Biochemist: The target is a beta/gamma crystallin from Betaproteobacteria: MKPHRSALLLLFVLPLEVFANGWEFDYRPAQAGFATYGNSLGDPVAASKQDTKIAFEIRGQAAREMFEAMGPDRQDSCSKASDVRFRFRDDEKIVCTRGQGGKYACYFGFDLKTGKSIGGSIC

The starting minibinder is: MSEREELKALMRRLLEELIAEEGDRISSSAADEVLRRLIAEAPSPLEREAAERLHHLVRQHFHIMAGGSDDDVIVTAENPRGYLDKALRQ

Folding the sequences together gives this model.
Amino acid sequence: MKPHRSALLLLFVLPLEVFANGWEFDYRPAQAGFATYGNSLGDPVAASKQDTKIAFEIRGQAAREMFEAMGPDRQDSCSKASDVRFRFRDDEKIVCTRGQGGKYACYFGFDLKTGKSIGGSIC
Amino acid sequence: MSEREELKALMRRLLEELIAEEGDRISSSAADEVLRRLIAEAPSPLEREAAERLHHLVRQHFHIMAGGSDDDVIVTAENPRGYLDKALRQ
Repeated sequence: MKPHRSALLLLFVLPLEVFANGWEFDYRPAQAGFATYGNSLGDPVAASKQDTKIAFEIRGQAAREMFEAMGPDRQDSCSKASDVRFRFRDDEKIVCTRGQGGKYACYFGFDLKTGKSIGGSIC
Repeated sequence: MSEREELKALMRRLLEELIAEEGDRISSSAADEVLRRLIAEAPSPLEREAAERLHHLVRQHFHIMAGGSDDDVIVTAENPRGYLDKALRQ
């Protein structure tokens, strides 16, 4: 006495092959410095309710991706140096550099009362 | 003239002194050395403040010209007065 079982083979579909290009939208950590201020970058005062601006310096991978998107290279209007390349957008309110050793930085900023882009560096 | 306008005028004169001493092709370290001396030797509190503000602006400019680093870099100043004028605008 043993029951006969019909062996119903469940064909397991092997794991899906992923055909995506591997890209996803993610917020990634960034190397950044910032300052909030009033008046101007050249003559800064403490921020107030009536006048609050922010400047950012972004480094690393984020700066590299920005630089690569902002071609072509341009010369800085104030100075030259060996082994630094500049790229600009928005009337020099967005500035990115590639320096020695392939190090990247980008500068930008905003007037927080108006939401306008105002730059994050001088020249 | 106001103290603020005197400060700006002093900053311009000190920039001309830096250029006169070092020329238009200057390293980060040379500029730093001159500006630290100008701060230490300032004949008045207002001139010391002007030298300190100029030092900060010049260091910031060199930082950018070094690609966002503090590495020593040689800069050819194409328009140093324009840089300062842009910095001193409102």

Structural biologist: All structures here are computed, and binding changes reflect a model's assessment of each interface, not measurements.

Biochemist: The first candidate is N79E+Y83M, in the binder's fourth helix. N79 grazes target C78, while Y83 rests against C78 and C123. What happens?

Structural biologist: Predicted binding improves, making this the baseline. The binder repositions, E79 hydrogen-bonds to target K80 and S82, and M83 keeps the C123 contact. Glutamate's reach or methionine's flexibility could be responsible.

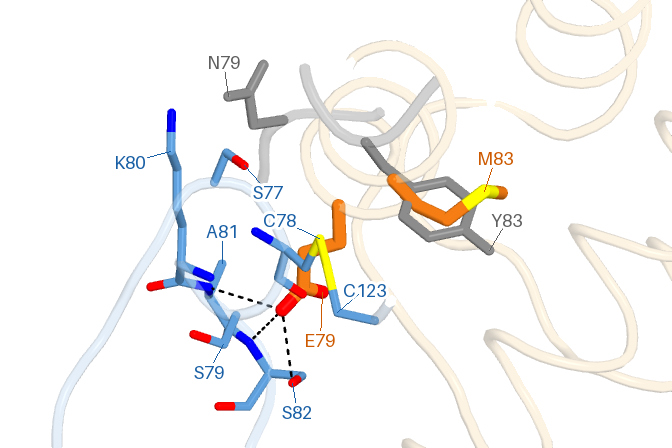
N79E+Y83M near target C78, S82 and C123, with the old binder superimposed, old side chains gray, new ones orange and target residues blue. Each close-up shows one of several predicted models, with close polar atoms joined by dashes; the discussion ignores those that don't recur across predictions.

Biochemist: What about R53K+E79N? Binder R53, in the third helix, pairs with target D43, and E79 holds the target's C78–S82 loop.

Structural biologist: Predicted binding is essentially unchanged, so the baseline stays. Lysine preserves the salt bridge, and asparagine bonds to the loop's backbone. This hints that M83 matters more than E79.

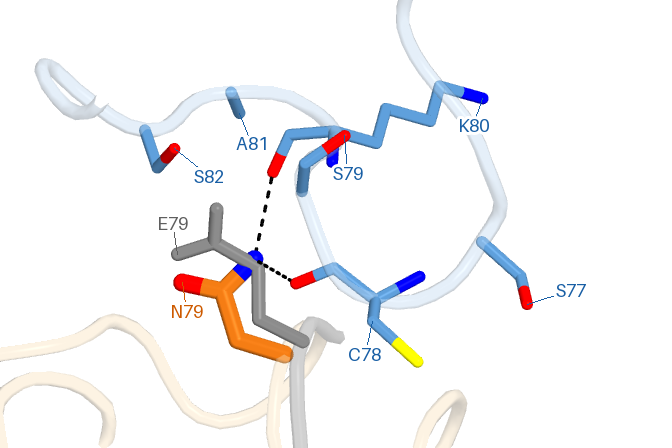
E79N beside target S77–S82.

Biochemist: In I64L+K86P, the third helix's I64 starts against target F86, Y107 and C123, and the fourth helix's K86 pairs with D76 and E92.

Structural biologist: It scores far below the baseline. Leucine still meets the aromatics but loses a backbone bond to target T97. Proline gives up the salt bridges and probably distorts its helix.

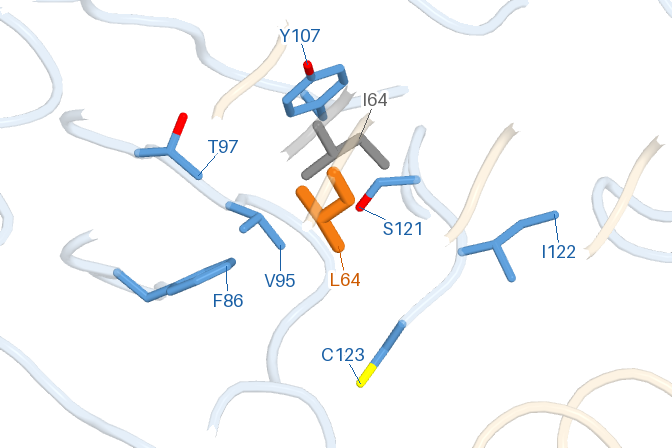
I64L among target F86, T97 and Y107.

Biochemist: And E79D+A87E? Binder E79 grips the C78–S82 loop, and A87, in the same helix, touches target I122.

Structural biologist: Predicted binding drops sharply. The shorter D79 holds only target A81, while E87 reaches I122 and C123. An acid may be unwelcome beside that greasy chain end.

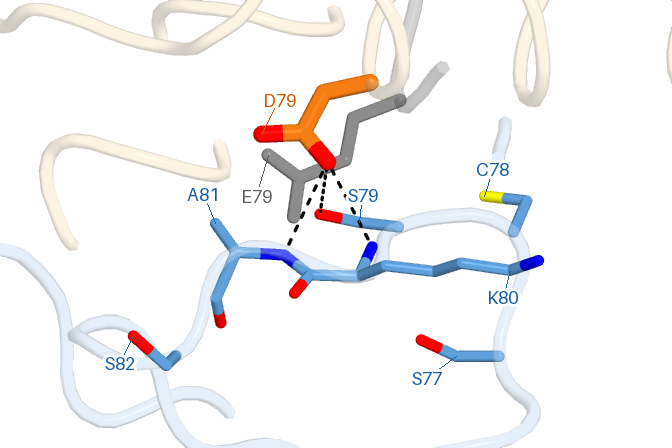
E79D beside target A81 and S82.

Biochemist: G67D+A87F changes a binder loop glycine that skims target T97, G99 and K103–A105, plus the alanine against I122.

Structural biologist: It ranks much lower. D67 gains a salt bridge to target R59 and F87 meets G42, but the binder's bridges to D43 from R4 and to K103 from D71 vanish. Either larger residue may crowd the interface.

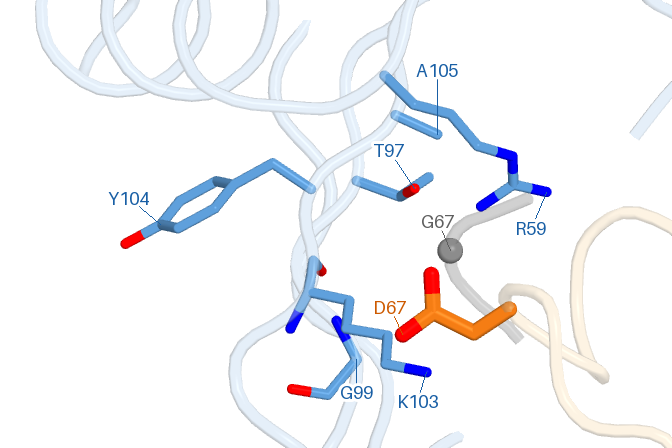
G67D near target R59, G99 and K103.

Biochemist: How does M65I+A87W fare? The third helix's M65 lies against target V84 and F86, and A87 against I122.

Structural biologist: It is predicted to impair binding severely. I65 trades target F86 for Q100, and W87 meets G42 rather than I122. Lost hydrophobic contact and excess bulk are both plausible causes.

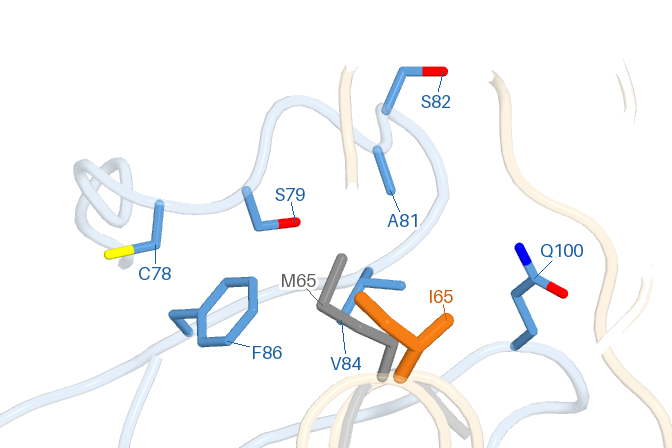
M65I near target V84, F86 and Q100.

Biochemist: M65I+D71N changes that same methionine and binder loop residue D71, which pairs with target K103.

Structural biologist: This scores below the baseline. I65 keeps V84 without reaching F86, and neutral N71 forfeits the salt bridge. Either loss could matter.

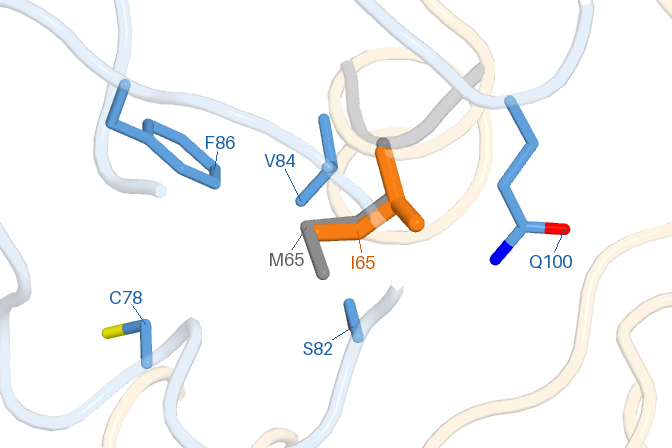
M65I beside target V84 and F86.

Biochemist: Next is G67D+E79F, at the glycine near target G99 and the glutamate on the C78–S82 loop.

Structural biologist: Predicted binding is greatly reduced. F79 lies along the loop without hydrogen bonds. D67 again finds target R59 while the R4–D43 and D71–K103 bridges disappear, suggesting that aspartate disturbs the fit.

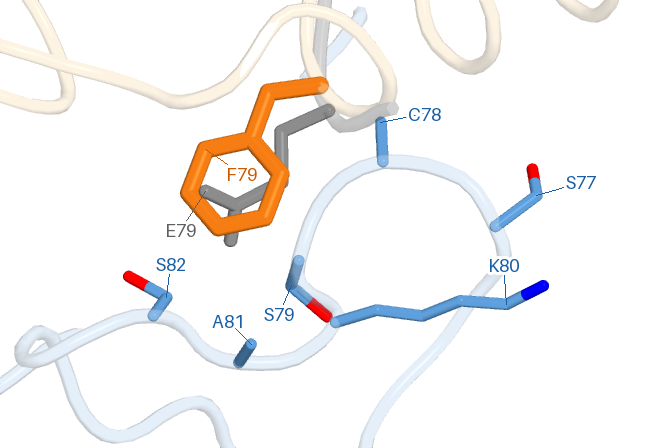
E79F along target C78–A81.

Biochemist: In L57Q+Q90I, the third helix's L57 initially brushes target L41 and G42, and the binder's terminal Q90 touches I122.

Structural biologist: The candidate ranks far lower. Q57 meets G42 and I122, but I90 has no lasting contact, and binder I64 leaves target F86. The disruption seems to spread beyond the swaps.

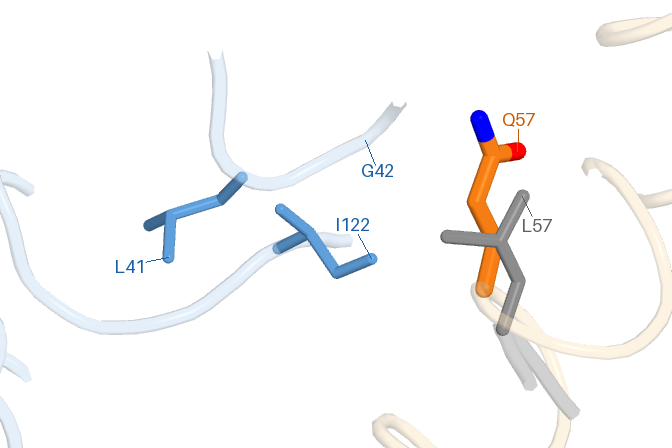
L57Q near target L41, G42 and I122.

Biochemist: What of E78Q+E79A? Binder E78 forms a salt bridge with target K80, beside E79's hydrogen bonds.

Structural biologist: It scores about level, and the baseline stands. Q78 still touches K80 and A79 touches C78. The lost bridge and bonds appear dispensable, perhaps because water competes for them.

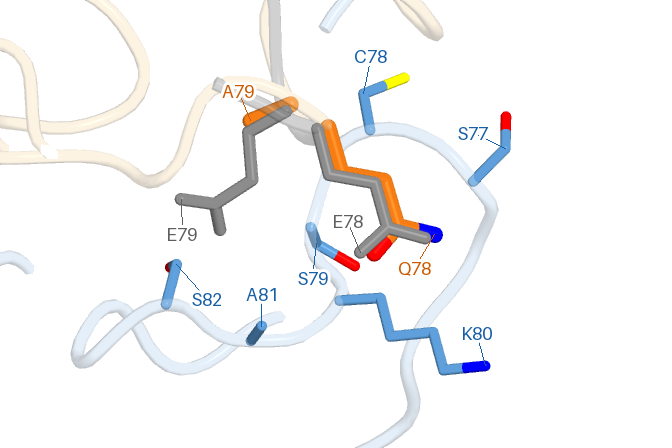
E78Q+E79A beside target C78 and K80.

Biochemist: M65I+D71L again changes the binder's contacts with target V84 and F86, and with K103.

Structural biologist: It is predicted to diminish binding. Both new residues meet target Q100, which apparently cannot make up for F86 and the salt bridge. Branched isoleucine seems to lack methionine's reach, though it is never tested alone.

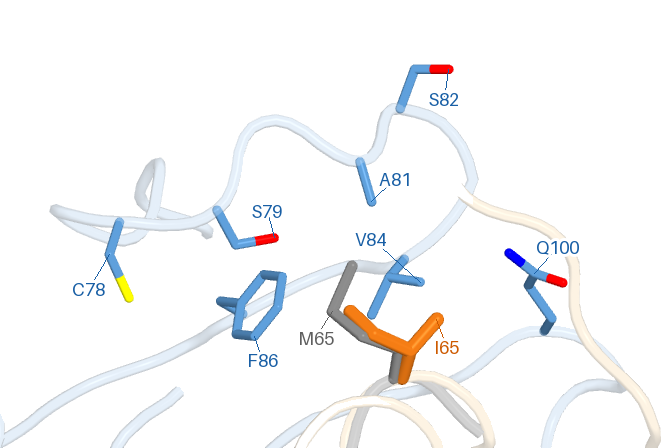
M65I among target V84, F86 and Q100.

Biochemist: F62H+H63R sits in the third helix. Binder F62 has no persistent partner, and H63 hydrogen-bonds to target E57.

Structural biologist: It scores above the baseline and replaces it. R63 forms a salt bridge with E57, despite the target's positive R59 nearby, and binder M65 gains a backbone bond to Q100. H62 stays unengaged, so arginine's charge and length are the likelier explanation, though the swaps are not separated.

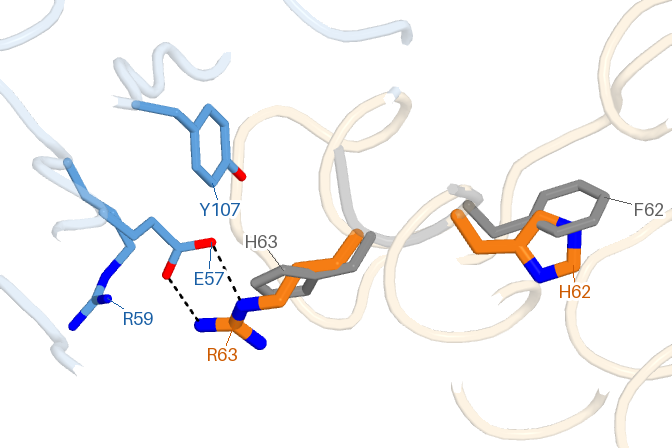
F62H+H63R near target E57, R59 and Y107.

Biochemist: Then R63V+I64V, where binder R63 pairs with target E57 and I64 nestles against F86, Y107 and C123?

Structural biologist: Predicted binding is reduced. V63 hardly reaches E57, and V64 keeps its hydrophobic neighbors but loses the backbone bond to T97. The missing charge is a likely contributor.

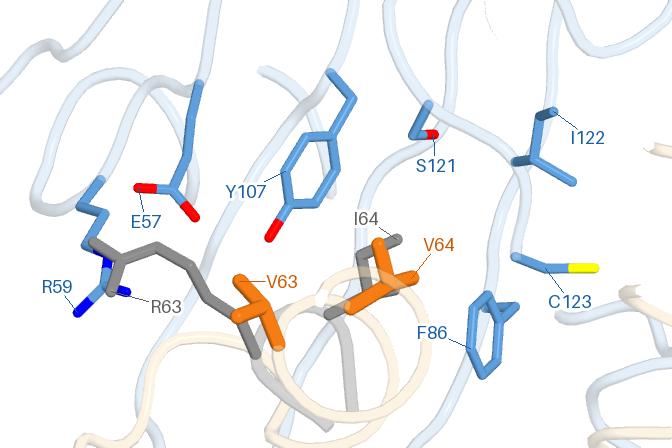
R63V+I64V near target E57, F86 and Y107.

Biochemist: With I74M+K86Y, binder strand residue I74 starts with a backbone bond to target Q100, and K86 bridges to D76 and E92.

Structural biologist: This ranks lower. M74 keeps its bond, while Y86 lies against target C78, I122 and C123. A ring apparently cannot replace a positive charge beside those acids.

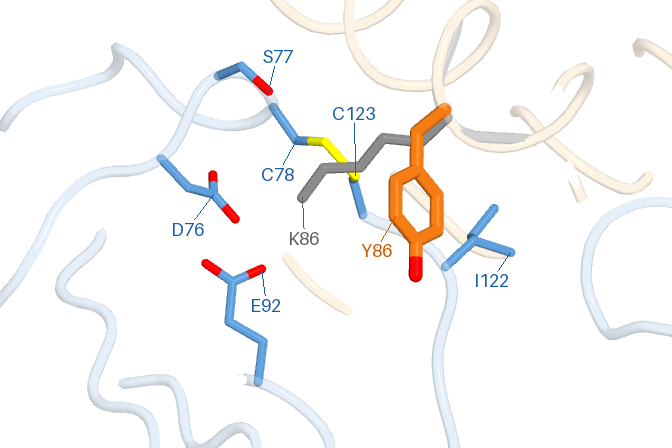
K86Y near target D76, E92 and C123.

Biochemist: K86F+A87N changes that bridging lysine and its neighbor, now only lightly touching target G42 and I122.

Structural biologist: It too falls below the baseline. F86 on the binder meets target C78 and C123, N87 remains marginal, and binder H61 and I64 lose C123. Removing the charge again looks costly.

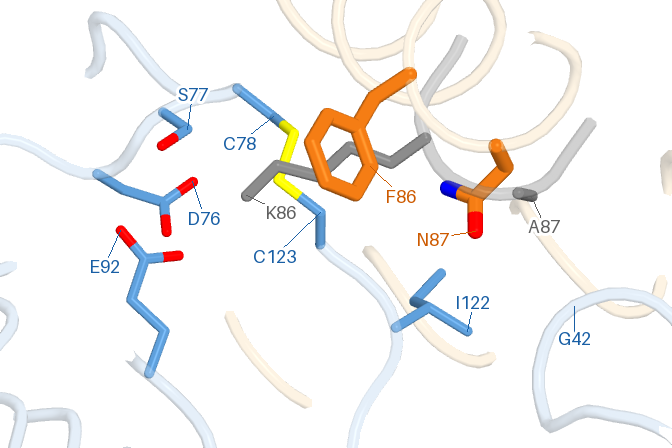
K86F+A87N near target D76, C78, E92 and C123.

Biochemist: And I64V+M65N? Both binder residues touch target F86, with I64 also against Y107 and C123, and M65 against V84.

Structural biologist: The pair is predicted to impair binding. V64 loses C123 and N65 only skims the surface. Smaller or polar residues probably leave this hydrophobic patch poorly covered.

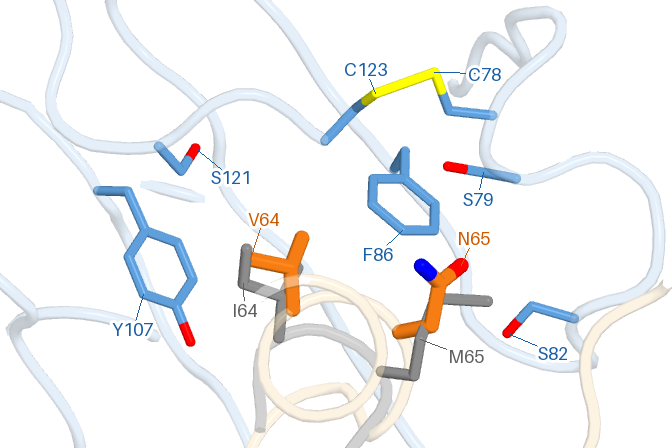
I64V+M65N near target F86, Y107 and C123.

Biochemist: In S69P+E79N, binder loop residue S69 starts by brushing target K103, and E79 bonds to S82.

Structural biologist: Predicted binding falls steeply. P69 meets target R59, N79 bonds to S77's backbone, and binder D70 takes over K103 from D71. Since N79 is tolerated earlier, proline reshaping the loop is the stronger suspect.

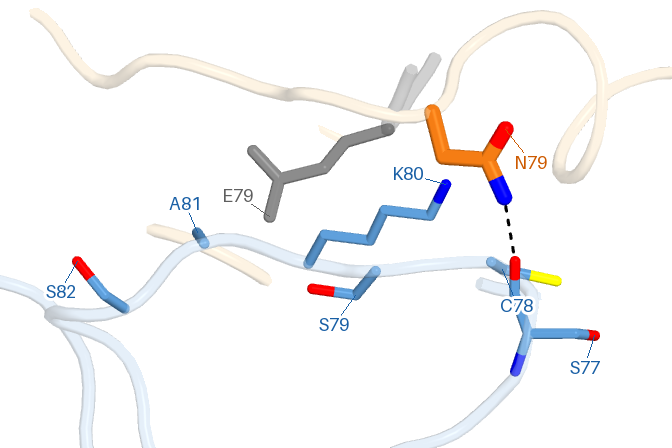
E79N beside target S77, C78 and K80.

Biochemist: What about H61I+S69Q? The third helix's H61 hydrogen-bonds to the backbone of target C123, and S69 grazes K103.

Structural biologist: It ranks lower. I61 touches C123, but its side chain cannot hydrogen-bond. Q69 meets K103 while binder D71 loses its bridge there. Either lost polar contact could explain it.

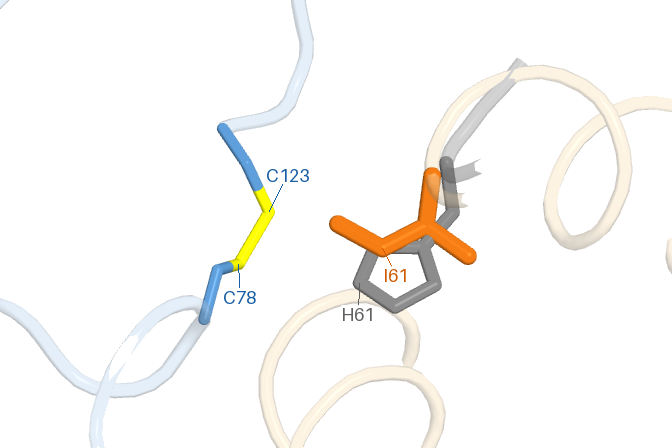
H61I beside target C78 and C123.

Biochemist: Which design comes out best?

Structural biologist: The one carrying F62H+H63R+N79E+Y83M, which ranks far above the start and has a confidently predicted interface: MSEREELKALMRRLLEELIAEEGDRISSSAADEVLRRLIAEAPSPLEREAAERLHHLVRQHHRIMAGGSDDDVIVTAEEPRGMLDKALRQ

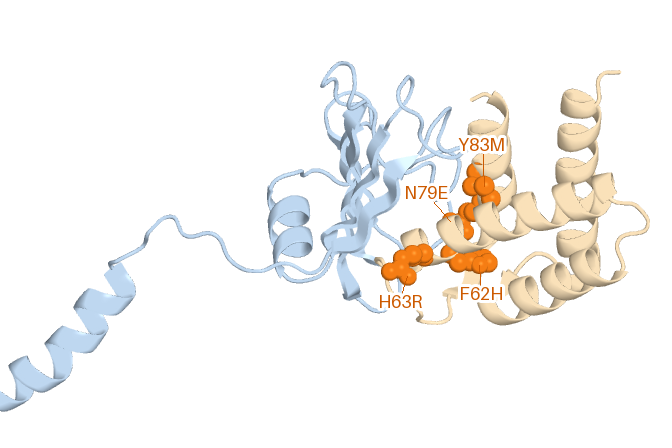
The final complex, target pale blue and binder pale orange, with changed side chains as orange spheres.

Biochemist: So what does this target want from a binder?

Structural biologist: The predictions favor a hydrophobic center, with binder I64 and M65 covering target V84, F86 and Y107, and M83 against C123. Around it they favor matched charges: binder R63 for target E57, K86 for D76 and E92, D71 for K103, and R4 and a basic residue at 53 for D43. Binder H61 adds a hydrogen bond to C123, while positions 78 and 79 tolerate some neutral replacements.

Because the swaps come in pairs, the warnings are inferences. The predictions disfavor shrinking the hydrophobic center, removing the charges at binder positions 63, 71 or 86, enlarging G67 or A87, and placing proline at 69 or 86.